# Mutating a minibinder against a YlbF family regulator

The target was a YlbF family regulator from Eubacteriales.

Target sequence: MNEQIKSLTEQLKAVLAESTEVKEYLAARDAYMTDSELITLVNEYNVQSQVYDTESAKPEPDQLLLTSIRARVEEVYNKITENAHAKAFAEKESAVAAIYNEIYDTLQSIVVPEHHHDHDHSCGGDCCSCSGCH

Starting binder sequence: SLLSELLKAANEMKKKATADQRIIYQQELQSFLEAAEEALSDEELSEEERDEKILEAFRRFERSYERLMRRQ

Predicted starting complex, target first:
């Protein structure tokens, strides 16, 4: 990597690291990762989902067991998504992702011309995923 | 490197997930990263043994991701 480019990249990283968005993201991530309720719920979600897959792959699956597991998995999923630390983390992650995407789009425009500024209303440059953007 | 390629794949998987799904995705991703770090820092492992452990951890992450996407 060119030394000038490397230096500017390190400066950009330093500015981002001091931004409100990144600081709040890291704080929210720490709260999310250390929430013992979330750790327990995500582990149960994974274990129950795995038991579901194992049972459903049998020649004659127990349908009552599958129904029971699915209900429990849905209940656990809802508890995870309703958790305050999980919600805060999702919001802060989305904010950082938006910054990253803006930087990426700026750099991408060097090699990919942006000739269609006639944006439709569903993807006005605030798109979390660029898989549908052109 | 193997880890770099797997992280690129994980990033593409993240793009397909909804905001709610990313909550669980992120926990699973951190579990993979912890397992990969353990493998890379274990001086008793050969490079092949490290790669095998990293791939095994990624397959667990990948299976969890697939289950997550199917339930939606």
């Amino acid at each position: 990597m060119n030394e000038q480019i490397k230096s500017l990249t390190e400066q950009l990283k330093a500015v981002l690291a001091e931004s409100t968005e990144v600081k709040e993201y890291l704080a929210a991530r720490d709260a999310y990762m250390t929430d013992s309720e979330l750790i327990t719920l995500v582990n149960e979600y994974n274990v129950q989902s795995q038991v579901y897959d194992t049972e459903s792959a049998k020649p004659e699956p127990d349908q009552l067991l599958l129904t029971s597991i699915r209900a429990r998995v849905e209940e656990v999923y809802n508890k995870i998504t309703e958790n305050a630390h999980a919600k805060a983390f999702a919001e802060k992650e989305s904010a950082v992702a938006a910054i990253y995407n803006e930087i990426y789009d700026t750099l991408q425009s060097i090699v990919v011309p942006e000739h269609h500024h006639d944006h439709d209303h569903s993807c006005g440059g605030d798109c979390c995923s660029c898989s549908g953007c052109h | 490197s193997l880890l770099s390629e797997l992280l690129k794949a994980a990033n593409e998987m993240k793009k397909k997930a909804t905001a709610d799904q990313r909550i669980i995705y992120q926990q699973e991703l951190q579990s993979f990263l912890e397992a990969a770090e353990e493998a890379l820092s274990d001086e008793e492992l050969s490079e092949e043994e490290r790669d095998e452990k990293i791939l095994e951890a990624f397959r667990r992450f990948e299976r969890s991701y697939e289950r997550l996407m199917r339930r939606q």

Every structure and binding outcome here came from a computed prediction of the interface, not from measurement.

## Candidate 1: Q72R

With Q72R, the binder was predicted to engage the target about as well as before. Position 72 was the binder's last residue, in a loop following helix 3, and neither glutamine nor arginine made a lasting contact from there. The starting design remained the baseline, the best design so far, on which the next candidate was built.

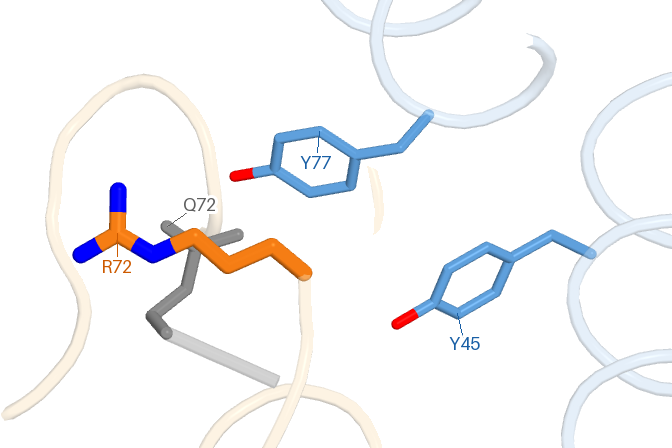
Q72R near target Y45 and Y77, with the old binder laid onto the new pose, the old side chain in gray, the new one in orange and target residues in blue. In every panel, a dashed line is a polar contact in that particular model; the text follows the consensus of the predictions, so the two can differ.

## Candidate 2: K16Q/Q30R

The K16Q/Q30R variant was expected to associate about as readily as the baseline. Binder position 16, in helix 1, stayed clear of the target. In helix 2, R30 lay against target M33 as glutamine had and added a hydrogen bond to its backbone, while binder Q27 lost touch with M33. The gain and loss may have cancelled, and neither mutation was kept.

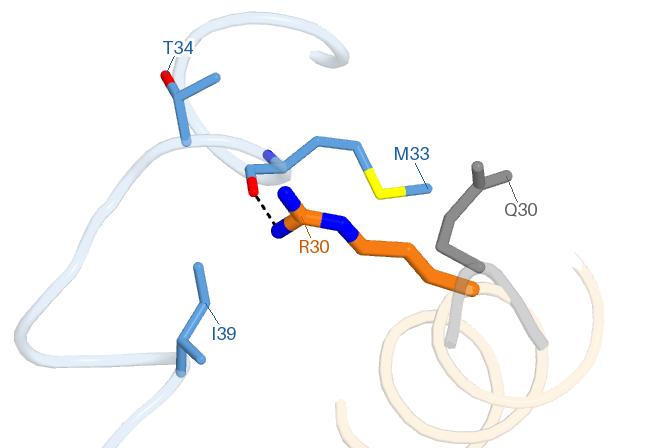
Q30R beside target M33, T34 and I39.

## Candidate 3: E28S/Q72H

All told, the E28S/Q72H variant was predicted to bind far more strongly. In helix 2, serine gave up the hydrogen bond that E28 had made to target N46. At the previously idle terminus, H72 formed hydrogen bonds with target Y45 and E74 and rested against Y45 and Y77. Histidine combines a flat ring with polar nitrogens, a plausible match for this patch.

Elsewhere, binder R22 gained packing against target E93, and binder R71 met target Y52 and formed a salt bridge with D53. Binder Q27 lost its backbone hydrogen bond with target Y32. The histidine contacts offered the most visible explanation, but removing the glutamate may also have helped. Both mutations entered the baseline.

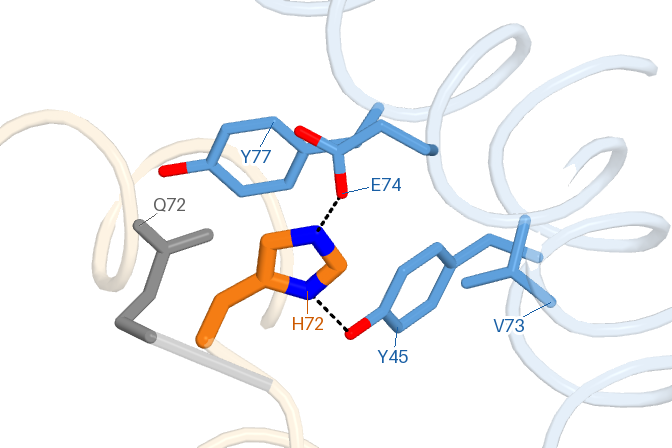
Q72H among target Y45, V73, E74 and Y77.

## Candidate 4: D20R/Q26L

Grafting D20R/Q26L onto the baseline greatly loosened its predicted grip. In helix 2, D20 had rested against target T81, and Q26 against target Y32 and F89. The variant could not be placed reliably on the target, leaving no new contacts to interpret. Either the bulky charge reversal or the loss of the glutamine amide could have been responsible, and the pair was discarded.

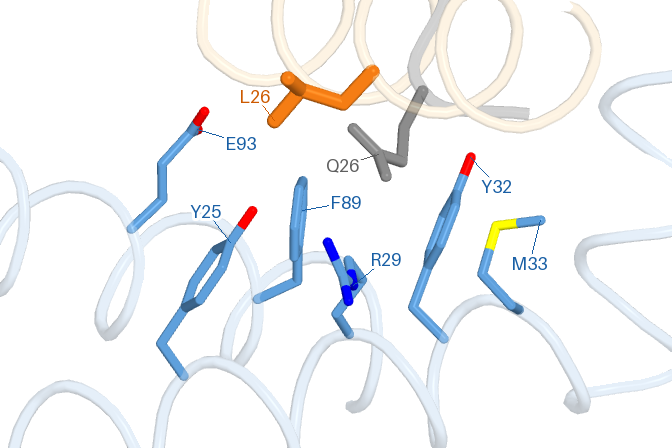
Q26L laid onto the earlier design's pose, near target R29, Y32, M33 and F89.

## Candidate 5: R22F/I23A

For R22F/I23A, predicted affinity fell far below the baseline. Binder R22, in helix 2, had formed a salt bridge with target E93. Its neighbor I23 had covered target A86 and A90 and made a backbone hydrogen bond with Y32. No trustworthy bound arrangement emerged for the variant. Losing a charge pair and most of a hydrophobic side chain could explain this, though their shares were unknown. Neither mutation was retained.

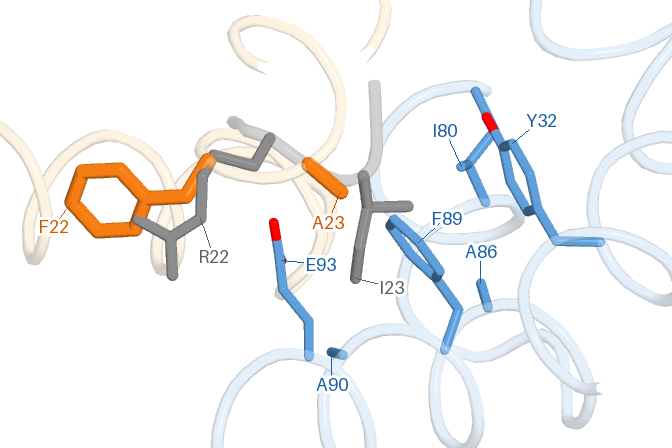
R22F/I23A laid onto the earlier design's pose, with target Y32, A86, A90 and E93.

## Candidate 6: E12R/Q30K

Once the binder took on E12R/Q30K, its modelled engagement was impaired. Position 12, in helix 1, had no persistent partner before or after, and K30 touched target M33 just as glutamine had. Binder Q27 regained its backbone hydrogen bond with target Y32, but binder R22 lost both its salt bridge and its packing with target E93, and binder I23 left target A90. These indirect losses may have caused the decline. The baseline stood.

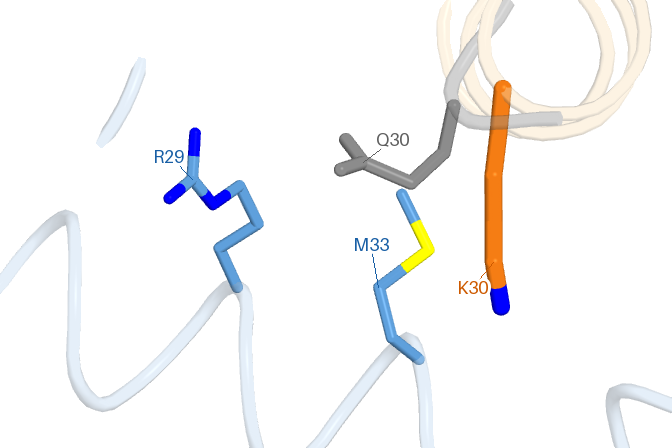
Q30K beside target R29 and M33.

## Candidate 7: L68F

The L68F variant was predicted to associate far less readily than the baseline. Binder L68, in helix 3, had leaned on target Y45, and phenylalanine reached both Y45 and Y77. However, binder H72 lost its hydrogen bond to target E74, and binder D20 parted from target T81. The larger ring seemed to gain its contact at the expense of others, and leucine stayed.

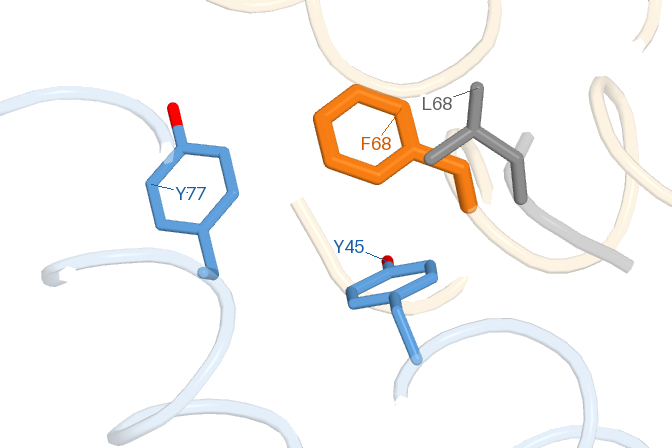
L68F with target Y45 and Y77.

## Candidate 8: L68W

Overall, the L68W variant bound far more weakly in the prediction. Where leucine had met only target Y45, tryptophan touched Y45, Y77 and I80 and made a backbone hydrogen bond with Y45. The binder also shifted on the target. Its helix 2 gained contacts with target Y32, M33 and V42, but binder D20, I23 and I24 lost target T81, A90 and Y77, respectively. As with phenylalanine, extra bulk apparently disturbed the wider fit, and the mutation was dropped.

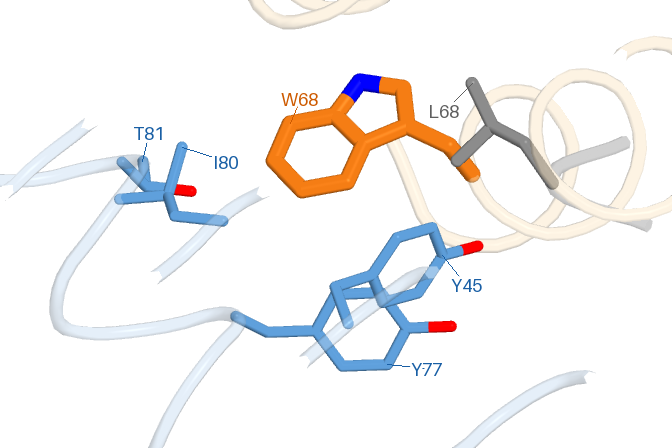
L68W with target Y45, Y77, I80 and T81.

## Candidate 9: S28N

Adding S28N to the baseline improved its computed grip. Serine had lacked a steady partner, whereas asparagine restored a hydrogen bond from helix 2 to target N46. Binder I24 also reached target V42 and binder Q27 recovered its backbone hydrogen bond with target Y32, although binder R22 lost its packing against target E93. The short amide probably reached N46 while letting the helix settle well. N28 joined H72 in the baseline.

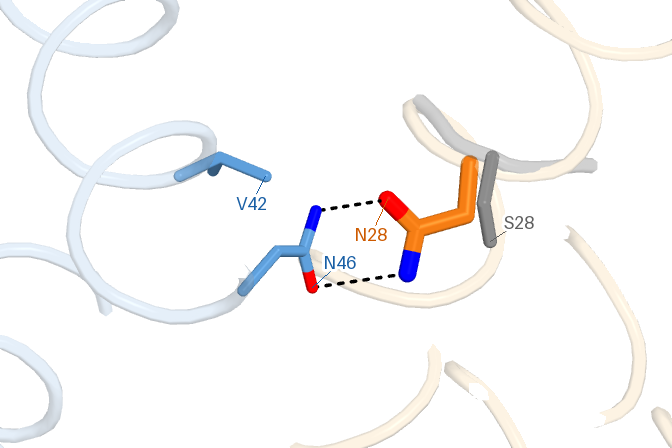
S28N beside target V42 and N46.

## Candidate 10: N28Q

The affinity predicted for N28Q marked a steep decline from the baseline. Glutamine still made a hydrogen bond to target N46, but binder I24 lost target V42, and binder Q27 again lost its backbone bond with target Y32. One extra methylene may have held the helix in a poorer position, a reminder that keeping a hydrogen bond does not guarantee the fit around it. Asparagine was retained.

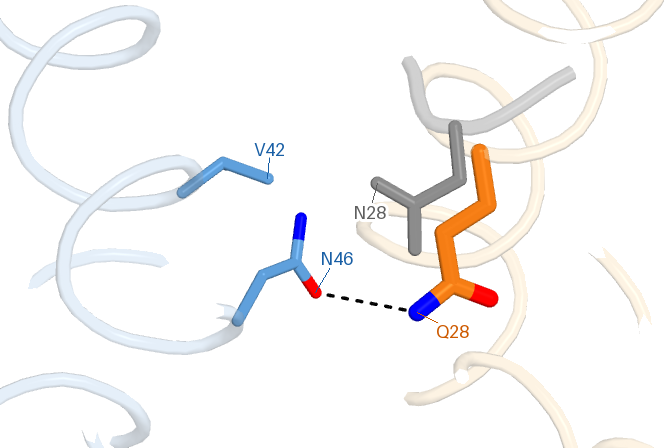
N28Q beside target V42 and N46.

## Candidate 11: Q27Y/R70E

With Q27Y/R70E, the binder was expected to engage the target less well. Y27, in helix 2, made a hydrogen bond to the backbone of target Y32 and extended glutamine's packing against Y32 and V42 to M33, L38 and I39. In helix 3, reversing the charge of binder R70 removed its salt bridge with target D53. Binder I24 also lost target V42, and binder H72 lost target E74. The broken charge pair was a plausible cost, but tyrosine's bulk could also have contributed. Both mutations were set aside.

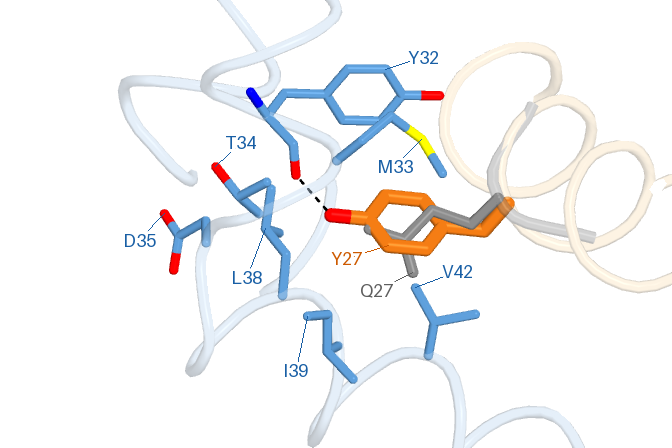
Q27Y among target Y32, M33, L38, I39 and V42.

## Candidate 12: L68R

The L68R variant was computed to associate far less readily than the baseline. Leucine had offered target Y45 a compact nonpolar surface, and with arginine the binder had no dependable placement. A long, charged side chain presumably suited this spot poorly. Together with the two aromatic replacements, this suggested a need for both modest size and hydrophobicity, and L68 remained.

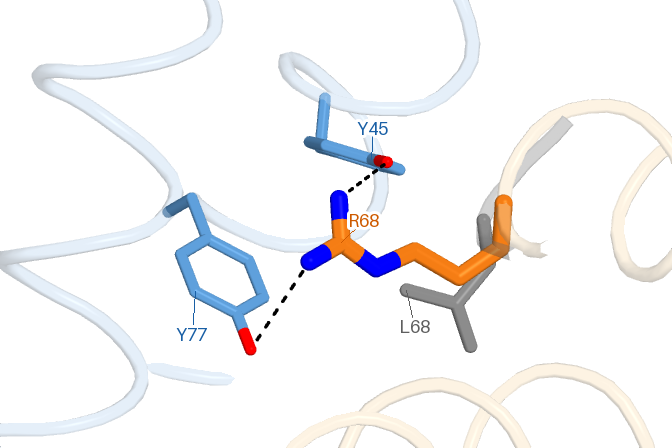
L68R with target Y45 and Y77.

## Candidate 13: Q26G/Q27M

Taken together, Q26G/Q27M gave a variant predicted to bind more strongly. Glycine surrendered Q26's packing against target Y32 and F89, only grazing Y32 and M33. Next to it in helix 2, M27 kept glutamine's backbone hydrogen bond with target Y32 and its contacts with Y32 and V42, and added L38 and I39.

A flexible, nonpolar methionine was a reasonable match for that hydrophobic cluster. Neither mutation was tested alone, however, so the room freed by glycine may have mattered too. Both were carried into the baseline.

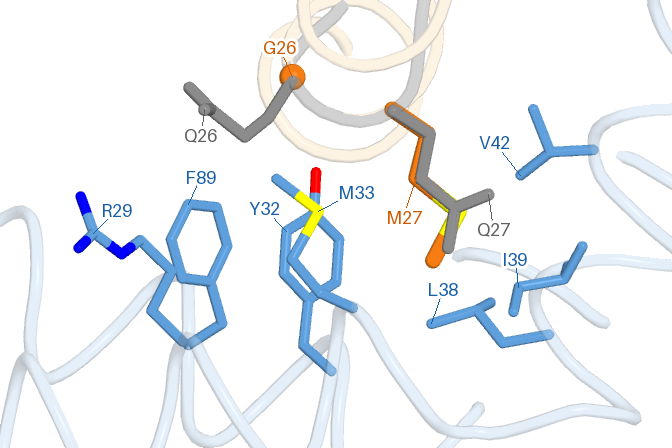
Q26G/Q27M with target Y32, M33, L38, I39, V42 and F89.

## Candidate 14: K15R/R71F

Introducing K15R/R71F left the predicted grip essentially unchanged. Binder position 15, in helix 1, made no stable contact either way. In helix 3, F71 lost arginine's salt bridge with target D53, kept its packing against S49 and Y52, and reached the target's own R70 and V73. Binder I23 gained target T81, and binder R67 formed a hydrogen bond with target S49. These additions may have offset the lost charge pair, and the baseline was not replaced.

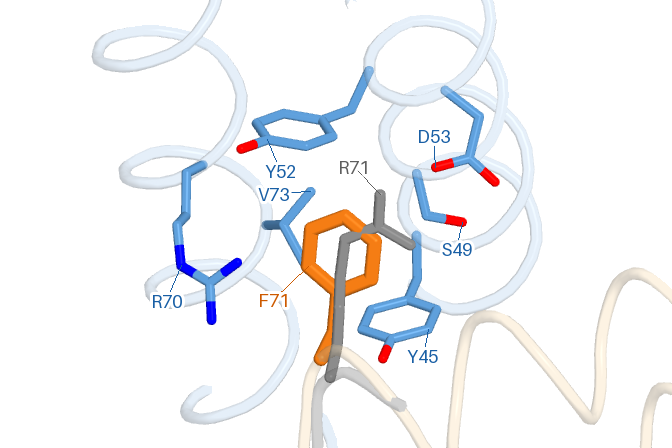
R71F among target S49, Y52, D53, R70 and V73.

## Candidate 15: G26M/H72R

Computed affinity declined from the baseline with G26M/H72R. Binder M26 restored the packing against target Y32 and F89 that glycine lacked, and binder M27 picked up target M33. At the terminus, though, R72 held none of histidine's contacts with target Y45, E74 and Y77. That loss was the likelier cause, consistent with arginine finding no partner in Q72R, although a cost from M26 could not be excluded. G26 and H72 stayed.

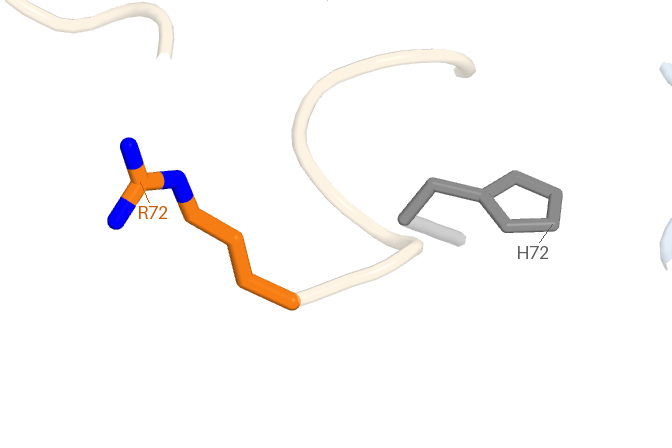
H72R with the old binder laid onto the new pose and no target residue close enough to draw.

## Candidate 16: K15R/L33I

When the binder took on K15R/L33I, its predicted engagement was preserved. Neither position 15 in helix 1 nor position 33 in helix 2 touched the target consistently, before or after. Both swaps were conservative, keeping a positive charge and a branched hydrocarbon, which probably explained the lack of effect. Neither was adopted.

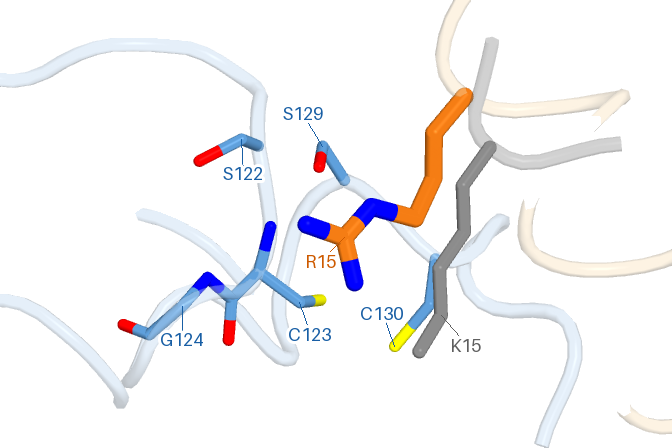
K15R with target S122, C123, G124, S129 and C130.

## Candidate 17: K8R/K15R

The K8R/K15R variant was modelled as associating about as readily as the baseline. In helix 1, position 8 remained out of contact, while R15 newly touched H134, the target's last residue. Binder I23 gained target T81, and binder H72 lost its packing against target E74. Chain ends are often mobile, so the H134 contact may have been worth little. The baseline was kept.

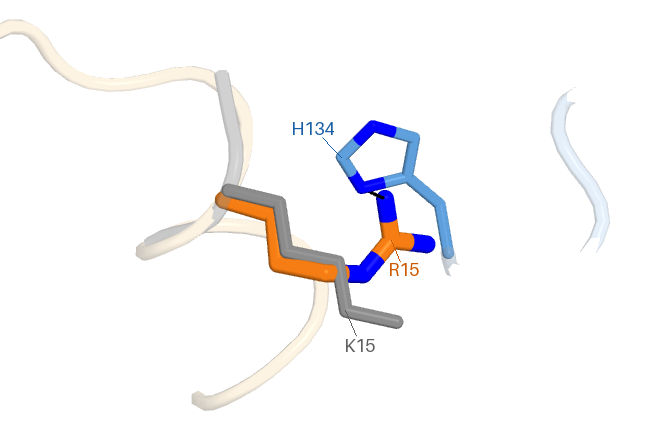
K15R beside target H134.

## Candidate 18: K15R

On its own, K15R gave a variant predicted to bind much like the baseline. Arginine, like lysine, found no regular partner, and the only addition was a contact between binder M27 and target M33. This agreed with the paired candidates containing K15R, and the mutation was left out.

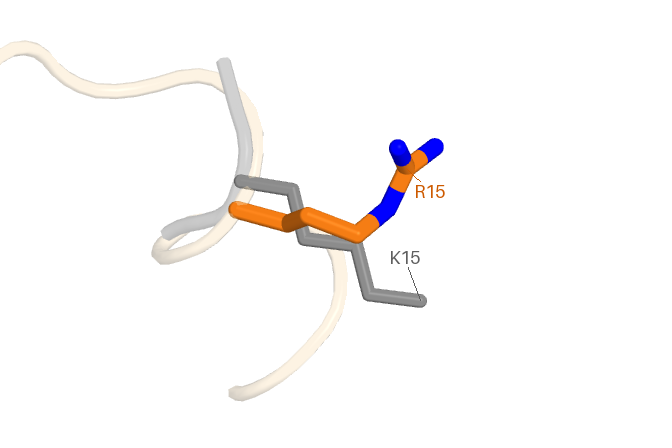
K15R, with no target residue near enough to be drawn.

## The resulting design

The best design overall carried Q26G/Q27M/E28N/Q72H relative to the start, with position 28 reached by way of serine. It was predicted to bind far more strongly than the starting binder, and its interface was modelled with confidence.

Final binder sequence: SLLSELLKAANEMKKKATADQRIIYGMNLQSFLEAAEEALSDEELSEEERDEKILEAFRRFERSYERLMRRH

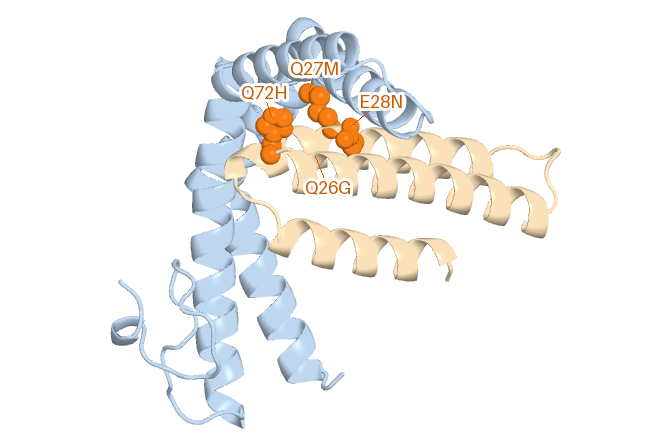
The whole final complex, with the target in pale blue, the binder in pale orange and the side chains that differ from the start as orange spheres.

## What this target wanted from a binder

The predictions favored a hydrophobic face on helix 2. Binder I23 lay against target Y32, I80, A86 and A90, binder I24 against target V42, Y45, Y77 and I80, and binder M27, introduced alongside G26, against target Y32, L38, I39 and V42. At position 28 they preferred asparagine, a short amide bonded to target N46, over either serine or glutamine. Around this core, binder D20 and Q30 touched target T81 and M33, respectively, and binder K14 paired with target E93.

Toward the binder's C-terminus, the favored arrangement was a compact leucine at 68 against target Y45 and a histidine at 72 among target Y45, E74 and Y77. Binder R67, R70 and R71 supplied positive charge around target D53, although phenylalanine was tolerated at 71.

The clearest things to avoid were a large aromatic or arginine at binder position 68 and the longer amide at 28. The predictions also disfavored paired mutations that removed binder D20, R22 with I23, R70 or H72, as well as E12R/Q30K, without isolating a culprit. Conservative swaps away from the interface offered no predicted benefit, and extra contacts from a larger side chain were a poor guide when existing ones were lost elsewhere.